Student: The chemical problem here is a mixed surface. The site on this SCP2 domain-containing protein from Eubacteriales sets aromatic rings and a proline beside acidic and basic side chains, with strand backbone exposed between them. A binder has to cover the greasy parts without leaving charges badly matched. The binder is an antibody Fv, numbered sequentially along each chain.
Target sequence: MTYAEFFSEIKGKFMEADVSDISEHLAYQFNIVGEAEGIFYVEVKDGAICVEPYEYFDRDAMFTGKAETFMKIAAGKLDPVLAVTLQKLKVEGDIGKALRLKEFIDKKSNSDNES
Starting heavy and light chains: VH: EVQLQQSGPELVKPGASVKMSCKASGYTFATYQMHWVKQKPGQGLEWIGYIVPYKGDAKYNEKFKGKATLTSDKSSSTAYMELSSLTSEDSAVYYCARGLTGAYWGQGTLVTVSA VL: DIVMTQSPATLSVTPGDRVSLSCRASQSVKNQLHWYRQKSHESPRLLIKYASTLESGIPSRFSGSGSGSDFTLSINSVEPEDVGVYYCQNGNSLPFTFGSGTKLEIK

Predicted complex (target, then binder):
Amino acid sequence: MTYAEFFSEIKGKFMEADVSDISEHLAYQFNIVGEAEGIFYVEVKDGAICVEPYEYFDRDAMFTGKAETFMKIAAGKLDPVLAVTLQKLKVEGDIGKALRLKEFIDKKSNSDNES
Amino acid sequence: EVQLQQSGPELVKPGASVKMSCKASGYTFATYQMHWVKQKPGQGLEWIGYIVPYKGDAKYNEKFKGKATLTSDKSSSTAYMELSSLTSEDSAVYYCARGLTGAYWGQGTLVTVSA
Amino acid sequence: DIVMTQSPATLSVTPGDRVSLSCRASQSVKNQLHWYRQKSHESPRLLIKYASTLESGIPSRFSGSGSGSDFTLSINSVEPEDVGVYYCQNGNSLPFTFGSGTKLEIK
């Protein structure tokens, strides 16, 4: 899987999120290690979500992991907290705001949330 | 094995322009910001700006707007900086550095402006 | 622009000493504060990112602390190879700015 293929798929997952009731600025950087190596960011601003395939300087938290880990989390097949415990996901920055990312996943139709 | 290889030293006359390069290898070039930093002999570090190769847009320190122009070529994984209307104040070593935290730096390009 | 003030300007020490270098920002940079060391005729090298996170490959004698506007880089037992100029960097807002540096010397 190339970076471009991975980004297209993961962007689709994030764009399913309902962030319309989020008024604060949230920004996350994702560092992909190994296969599909690269960076992308997710930003919530003014009730809208933006997902872009590059580094962003104004971020609250960063996540580092393999592409497959991010896909499992986005699909609701892996709890982000469990991923950190298993050392499959590294989180840096504002931990409180990092936990807000789970809210985006939980809000999409609620059918895939098993945490 | 992330590597940033900068072009060789430049001896130039006042009023001329110079364009230097920073060739990247070992990572997904387009997704990382490429930063440029100036260091005059025996002095500290000064941030010039960065470019996002994926989009081609750059951000500049106001001090360097009109002096420096940042570009990149994704197909060759190379970032460029052009300095215009050179004066003795532009004599310095210029570094490229990958990403926001500056974990990887080029070896520097020495520019000497001499009449 | 955020002004980064480093002190002392020069620090002369004996190998084995514990040292602390100060960096103060003119306004909050949150935890977006990075530390570099530059040896003579070399590129800067990242030591500490995000105020306190040790960069991979950097010896554990280096540590960082602080948040907001007051930060400290500590070396718990200085070695001769630690000679160089130490810079802190605002990474929180544009323009990114560096401190004037602290030169570490061995007596």

Tutor: One caution: structures and outcomes alike are computed, not measured, and the predicted binding effects may be mistaken.

Student: The first mutant changes heavy-chain Tyr32 to Val, in CDR-H1, and light-chain Leu94 to Ala, in CDR-L3. What do the old residues do?

Tutor: Tyr32 hydrogen-bonds to the target's Glu37 and rests against its Ile39, while Leu94 covers the target's Phe57. The pair is expected to hurt badly, so the starting design stays the best design so far. The model can't place this mutant reliably, so there are no new contacts to read. Val has no hydroxyl for Glu37 and Ala is smaller than Leu, which may explain the loss, but the two effects can't be separated.

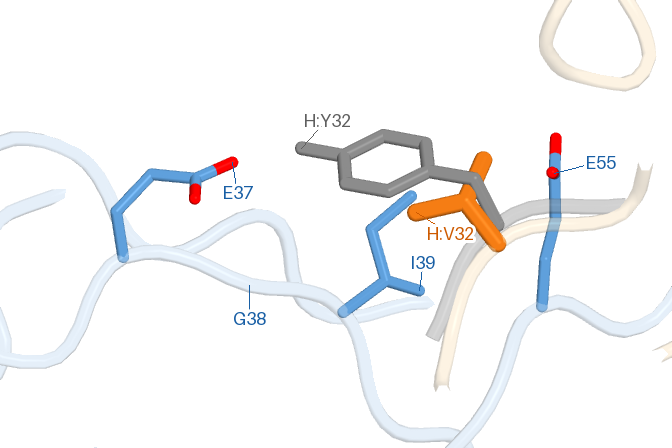
Heavy-chain Tyr32 to Val, laid onto the earlier design's pose, near the target's Glu37, Gly38, Ile39 and Glu55; old side chain gray, new one orange, target residues blue. Throughout, dashed lines are the polar contacts of just the one model drawn; the text goes by what most predictions agree on, which may be fewer bonds.

Student: Next, heavy-chain Thr28 to Asp in CDR-H1, with heavy-chain Tyr50 to Leu in CDR-H2. Thr28 looks busy in the starting design.

Tutor: It is. Its side chain and backbone both hydrogen-bond to the target's Glu37, and it also touches Tyr3. Tyr50 only grazes Phe57. The predicted effect is strongly negative, and the best design so far is unchanged. The binding mode becomes uncertain. Asp would put a negative charge near Glu37, a likely source of repulsion, though the Tyr50 change may contribute.

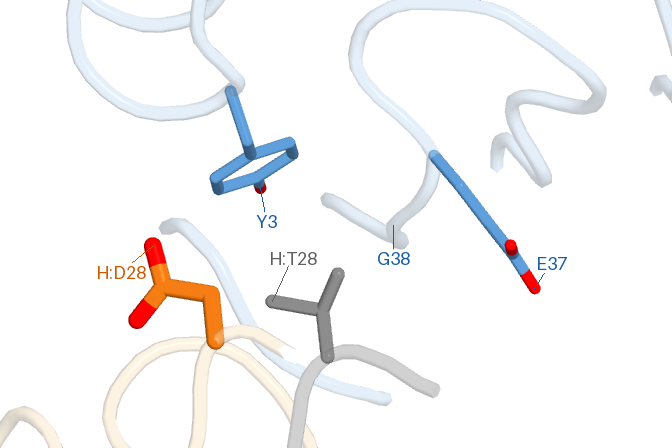
Heavy-chain Thr28 to Asp, with the target's Tyr3, Glu37 and Gly38.

Student: What about Thr28 to Tyr, together with heavy-chain Leu100 to Asp in CDR-H3? Leu100 packs against the target's Phe57 and Arg59, and its backbone hydrogen-bonds to Glu55.

Tutor: That mutant is computed to be unfavorable, though not as severely as the previous two, and it isn't carried forward. Tyr28 keeps Tyr3 and a backbone hydrogen bond to Glu37 but loses its side-chain hydrogen bonds. Asp100 gains a salt bridge with Arg59, yet sits close to Glu55, which is also negative. Perhaps that repulsion offsets the gain.

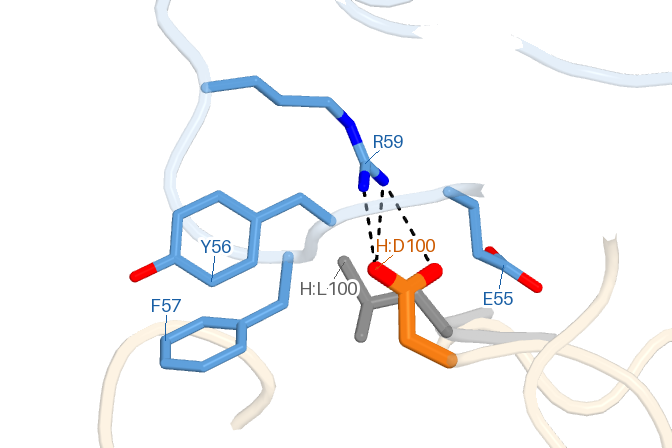
Heavy-chain Leu100 to Asp, with the target's Glu55, Tyr56, Phe57 and Arg59.

Student: Then a gentler change at the same H1 position: Thr28 to Ser, paired with light-chain Tyr50 to Trp in CDR-L2.

Tutor: Light-chain Tyr50 hydrogen-bonds to the target's Arg59 and packs against Met62; Thr28 has the Glu37 contacts already described. Together the changes are expected to reduce affinity greatly, so both are dropped. No dependable pose emerges. Ser keeps a hydroxyl, so the larger Trp, which lacks tyrosine's hydroxyl, may be the bigger problem. That is only a guess, since the changes come together.

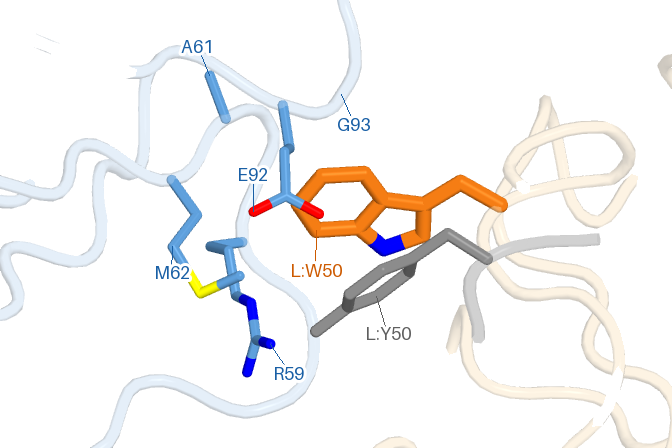
Light-chain Tyr50 to Trp, with the target's Arg59, Ala61, Met62, Glu92 and Gly93.

Student: Now three heavy-chain changes: Tyr27 to Arg and Tyr32 to Lys in CDR-H1, and Tyr54 to Lys in CDR-H2. Could positive charges suit Glu37?

Tutor: It's a fair idea, as Tyr32 bonds to Glu37 and Tyr27 lies at its edge. The binder's Tyr54, however, packs on the target's Pro53 and Tyr54. The predicted effect is negative, and large; the best design so far stands. The model loses confidence in how the chains meet. Three aromatic rings disappear at once, which attraction to Glu37 may not repay.

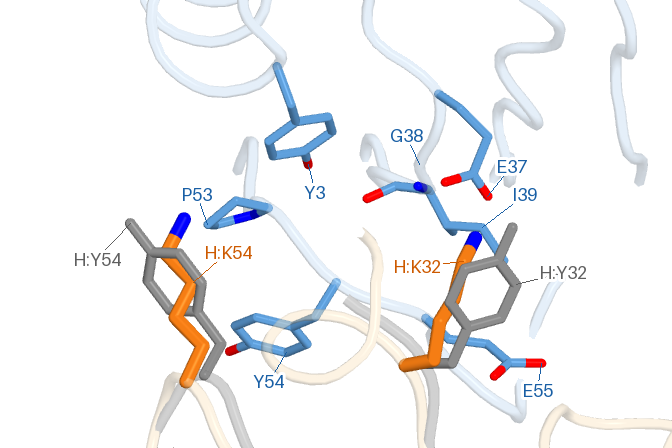
Heavy-chain Tyr32 to Lys and Tyr54 to Lys, laid onto the earlier design's pose, near the target's Tyr3, Glu37, Gly38, Ile39, Pro53, Tyr54 and Glu55.

Student: Consider heavy-chain Tyr32 to Met with light-chain Gln32 to Leu, in CDR-L1. Met is at least large and greasy.

Tutor: The old Tyr32 gives both a hydrogen bond to Glu37 and packing on Ile39, whereas light-chain Gln32 has only marginal contact with Arg59. This mutant is computed to be highly unfavorable and is set aside. Its pose is too uncertain to interpret. Met can still be greasy against Ile39, but it has no hydroxyl to offer Glu37, a plausible weakness.

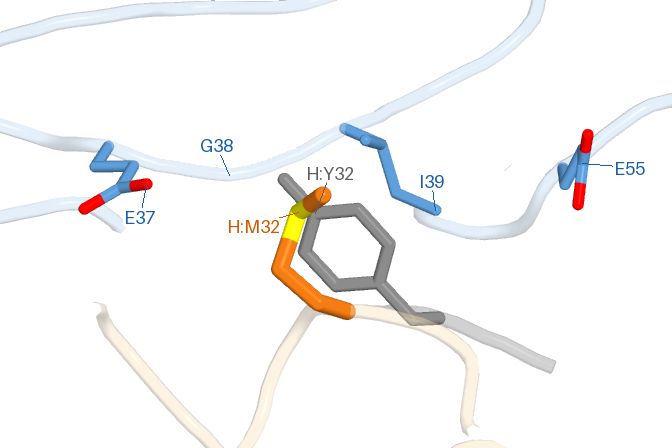
Heavy-chain Tyr32 to Met, with the target's Glu37, Gly38, Ile39 and Glu55.

Student: Phe would keep the ring. Suppose heavy-chain Tyr32 becomes Phe while Leu100 becomes His?

Tutor: Tyr32 has its Glu37 bond to lose, and Leu100 its packing on Phe57 and Arg59. The changes are expected to hurt, again by a wide margin, and neither is kept. No contacts can be trusted in the result. Phe differs from Tyr only by the missing hydroxyl, so that group may matter, but the more polar His at 100 clouds the comparison.

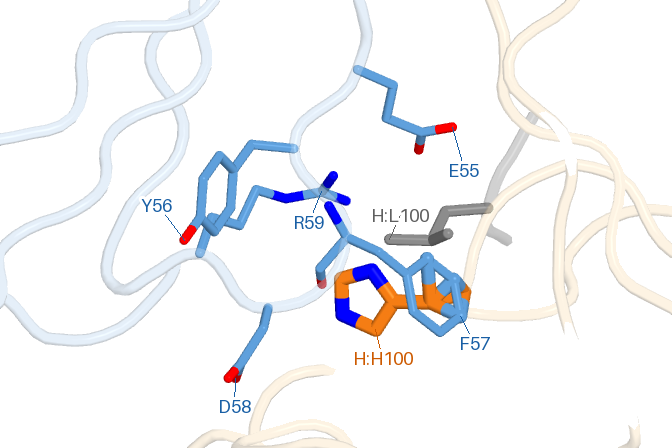
Heavy-chain Leu100 to His, with the target's Glu55, Tyr56, Phe57, Asp58 and Arg59.

Student: Moving to CDR-H2, take heavy-chain Tyr54 to Ile and Lys55 to Met. Both old residues lie on the target's Tyr54, and the binder's Tyr54 also reaches Pro53.

Tutor: A large loss of affinity is expected, leaving the best design so far in place. The predicted arrangement isn't firm enough to show what replaces those contacts. Ile is greasy but not aromatic, so losing the ring beside Pro53 and Tyr54 could be costly. The Lys55 change can't be ruled out as a cause.

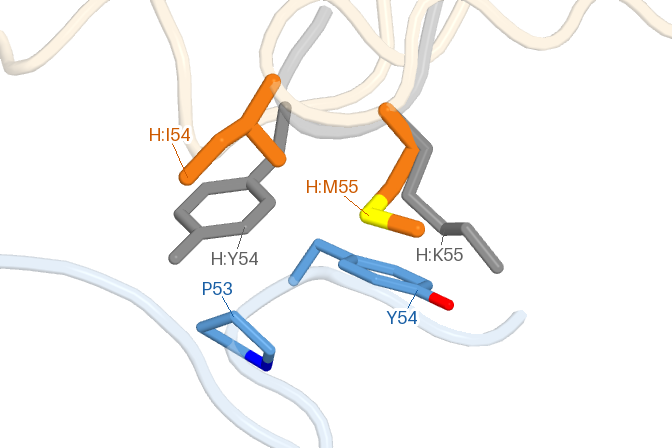
Heavy-chain Tyr54 to Ile and Lys55 to Met, laid onto the earlier design's pose, near the target's Pro53 and Tyr54.

Student: Here is another triple: heavy-chain Thr28 to Gln, heavy-chain Tyr50 to Asp, and light-chain Lys49 to Arg, in the framework.

Tutor: Thr28 holds Glu37, Tyr50 skims Phe57, and Lys49 lies at the edge of Glu92. The predicted effect is heavily negative, and none of the three is carried forward. Once more the model doesn't settle on an interface. Lys to Arg preserves the positive charge, so the bulkier Gln28 or the charged Asp50 seems the likelier culprit, without proof.

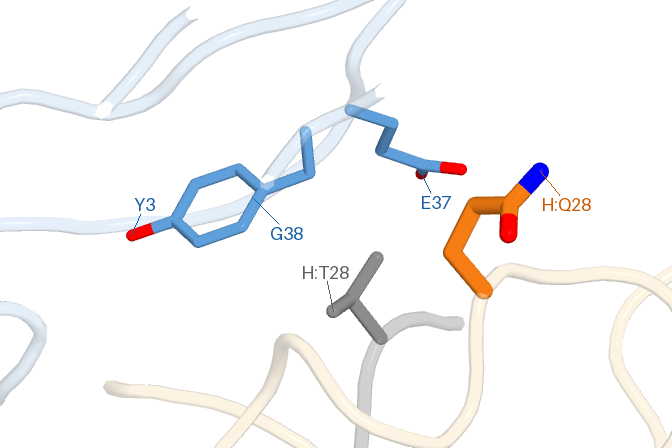
Heavy-chain Thr28 to Gln, with the target's Tyr3, Glu37 and Gly38.

Student: Now the light chain alone: Thr53 to Ile in CDR-L2 and Gly91 to Ile in CDR-L3. Do the old residues touch much?

Tutor: Very little. Thr53 is at the margin of Glu92, and Gly91 has no lasting contact with the target. The pair is expected to help, so both changes enter the best design so far. Ile53 now packs against Glu92, and Ile91 comes to the fringe of Arg59. The added greasy bulk may fill space, but the credit can't be divided.

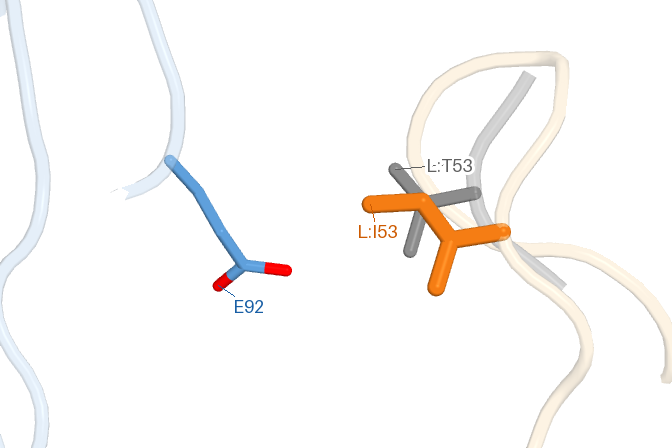
Light-chain Thr53 to Ile, with the target's Glu92.

Student: On that new background, heavy-chain Gln33 to Glu in CDR-H1 and Tyr54 to Pro in CDR-H2. Gln33 touches the target's Glu55 and bonds to it through its backbone.

Tutor: And Tyr54 still covers Pro53 and the target's Tyr54. This mutant is computed to be very unfavorable, so the light-chain pair remains the latest addition. The pose can't be relied on. Glu33 would face Glu55 with the same charge, and Pro54 has no aromatic ring; either could be responsible.

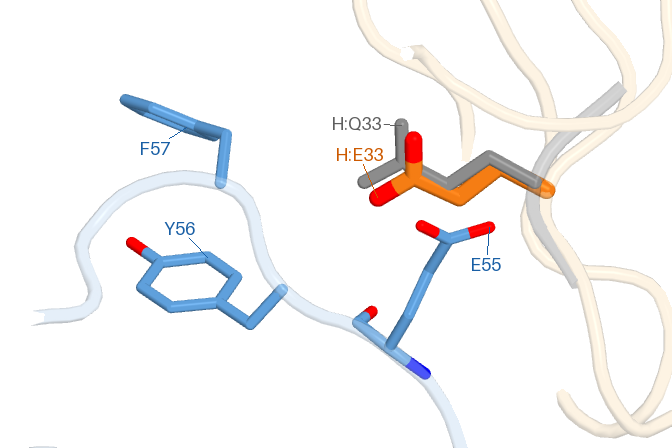
Heavy-chain Gln33 to Glu, laid onto the earlier design's pose, near the target's Glu55, Tyr56 and Phe57.

Student: Next, heavy-chain Thr31 to Ile in CDR-H1 with Tyr50 to Met in CDR-H2. What does Thr31 contribute?

Tutor: Its side chain hydrogen-bonds to the backbone of the target's Ile39, its own backbone pairs with that of Glu55, and it packs on Tyr3, Ile39 and Pro53. The changes are expected to reduce affinity sharply, and they are discarded. Here the contacts are readable: Ile31 packs more widely and Met50 meets Phe57, but the side-chain bond to Ile39 is gone, and Thr28 loses Tyr3 and part of its hold on Glu37. Extra greasy contact apparently doesn't repay lost polar ones.

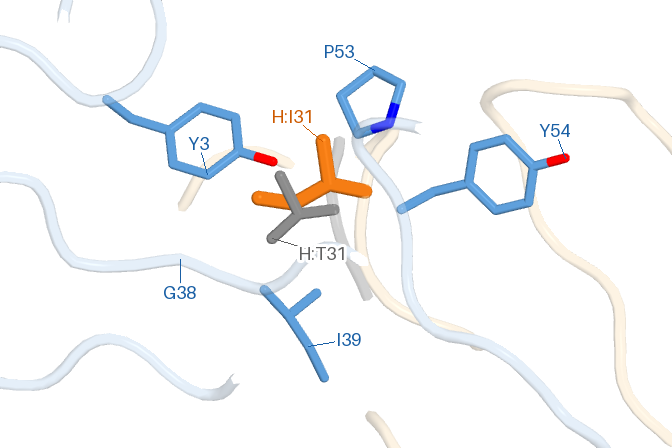
Heavy-chain Thr31 to Ile, with the target's Tyr3, Gly38, Ile39, Pro53 and Tyr54.

Student: Then heavy-chain Val52 to Gln in CDR-H2 and light-chain Gln32 to Glu in CDR-L1. Val52 sits on the target's Tyr54, and Gln32 is peripheral to Arg59.

Tutor: The predicted effect is positive, and both changes join the best design so far. Gln52 still packs on Tyr54, Glu32 stays peripheral, and Leu100 gains contact with Tyr56. Glu32 may feel some attraction to the positive Arg59, but these small shifts don't really explain the gain.

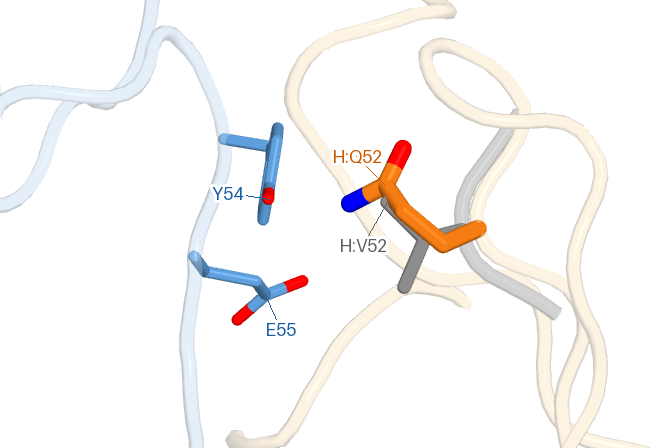
Heavy-chain Val52 to Gln, with the target's Tyr54 and Glu55.

Student: Another triple: heavy-chain Gln33 to Tyr in CDR-H1, heavy-chain Gly99 to Tyr in CDR-H3, and light-chain Ile53 back to Thr.

Tutor: Gln33 engages Glu55, Gly99 merely brushes it, and Ile53 packs on Glu92. Together they are computed to be favorable, so all three are kept. Tyr33 retains its backbone bond to Glu55, adds side-chain hydrogen bonds to the backbone of Glu55 and Phe57, and packs on both. Tyr99 has no stable target contact, Thr53 returns to the edge of Glu92, and Leu100 gives up its backbone bond and its contacts with Tyr56 and Phe57. Tyr33, both aromatic and polar, probably outweighs those losses.

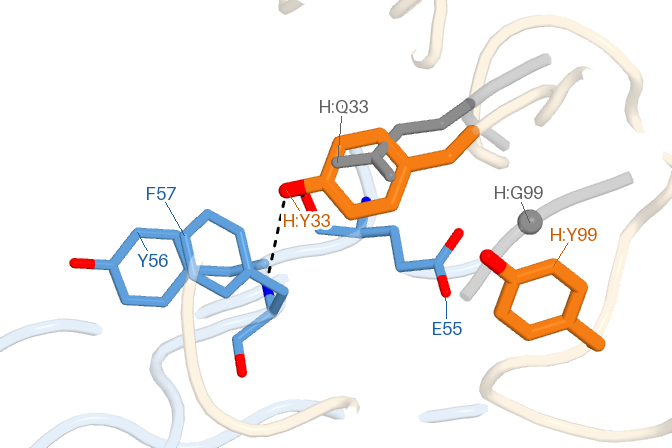
Heavy-chain Gln33 to Tyr and Gly99 to Tyr, with the target's Glu55, Tyr56 and Phe57.

Student: With Tyr33 in place, what about heavy-chain Tyr32 to Leu, heavy-chain Tyr54 to Lys, and light-chain Tyr50 to Glu?

Tutor: All three tyrosines are engaged: Tyr32 with Glu37 and Ile39, Tyr54 with Pro53 and the target's Tyr54, and light-chain Tyr50 with Arg59 and Met62. Replacing them is expected to hurt severely, and the best design so far keeps them. The model finds no convincing interface. Glu50 could attract Arg59, but the loss of three aromatic rings is probably too much.

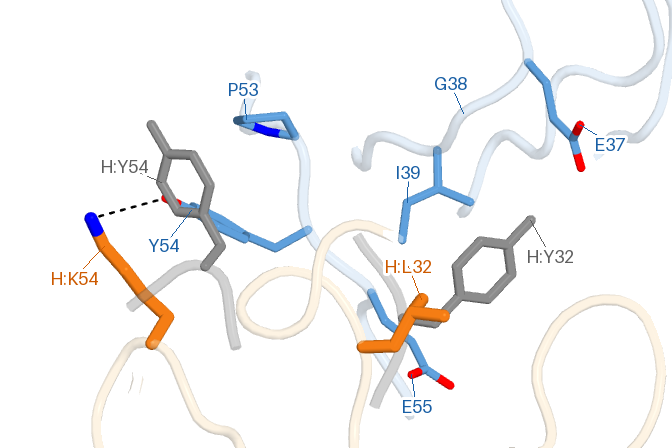
Heavy-chain Tyr32 to Leu and Tyr54 to Lys, with the target's Glu37, Gly38, Ile39, Pro53, Tyr54 and Glu55.

Student: And heavy-chain Leu100 to Asp again, now with light-chain Phe96 to Tyr in CDR-L3?

Tutor: Leu100 now packs on Glu55, and Phe96 on Phe57. The predicted effect is negative by a large margin, so neither change is kept. Asp100 gains a salt bridge with Arg59 and a hydrogen bond to Gln29, but lies near the like-charged Glu55. Tyr33 loses both side-chain hydrogen bonds, and light-chain Leu94 loses Phe57. Tyr96 still packs on Phe57, so Asp100 is the likelier cause.

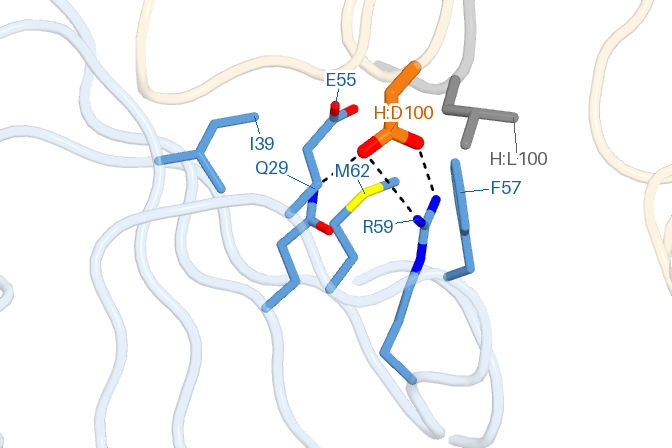
Heavy-chain Leu100 to Asp, with the target's Gln29, Ile39, Glu55, Phe57, Arg59 and Met62.

Student: So which design comes out on top?

Tutor: The one with heavy-chain Gln33 to Tyr, Val52 to Gln and Gly99 to Tyr, plus light-chain Gln32 to Glu and Gly91 to Ile. It is computed to be far more favorable than the start.
Final heavy and light chains: VH: EVQLQQSGPELVKPGASVKMSCKASGYTFATYYMHWVKQKPGQGLEWIGYIQPYKGDAKYNEKFKGKATLTSDKSSSTAYMELSSLTSEDSAVYYCARYLTGAYWGQGTLVTVSA VL: DIVMTQSPATLSVTPGDRVSLSCRASQSVKNELHWYRQKSHESPRLLIKYASTLESGIPSRFSGSGSGSDFTLSINSVEPEDVGVYYCQNINSLPFTFGSGTKLEIK

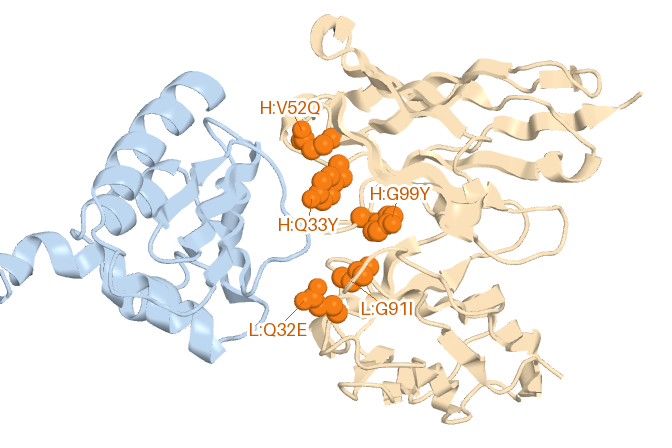
The whole final complex, target pale blue and binder pale orange, with side chains that differ from the start as orange spheres.

Student: What does this target want from a binder, then?

Tutor: The predictions favor a heavy chain that carries most of the interface. At 28 and 31 they favor Thr, small and able to hydrogen-bond, against Glu37 and the backbone of Ile39. At 32 they favor Tyr: Val, Lys, Met, Phe and Leu all appear in much weaker mutants, though never alone. Tyr at 33 looks well suited to Glu55 and Phe57, and Tyr at 54 to Pro53 and Tyr54, where Lys, Ile and Pro all fare badly in combination. At 100, Leu is favored over Asp or His. In the light chain, Tyr50 suits Arg59 and Met62, while Leu94 and Phe96 cover Phe57.

What to avoid is new negative charge near Glu37 or Glu55, even when Arg59 offers a partner, and trading hydrogen-bonding groups for purely greasy ones in CDR-H1. Because every mutant combines changes, these remain leanings, not proofs, for each position.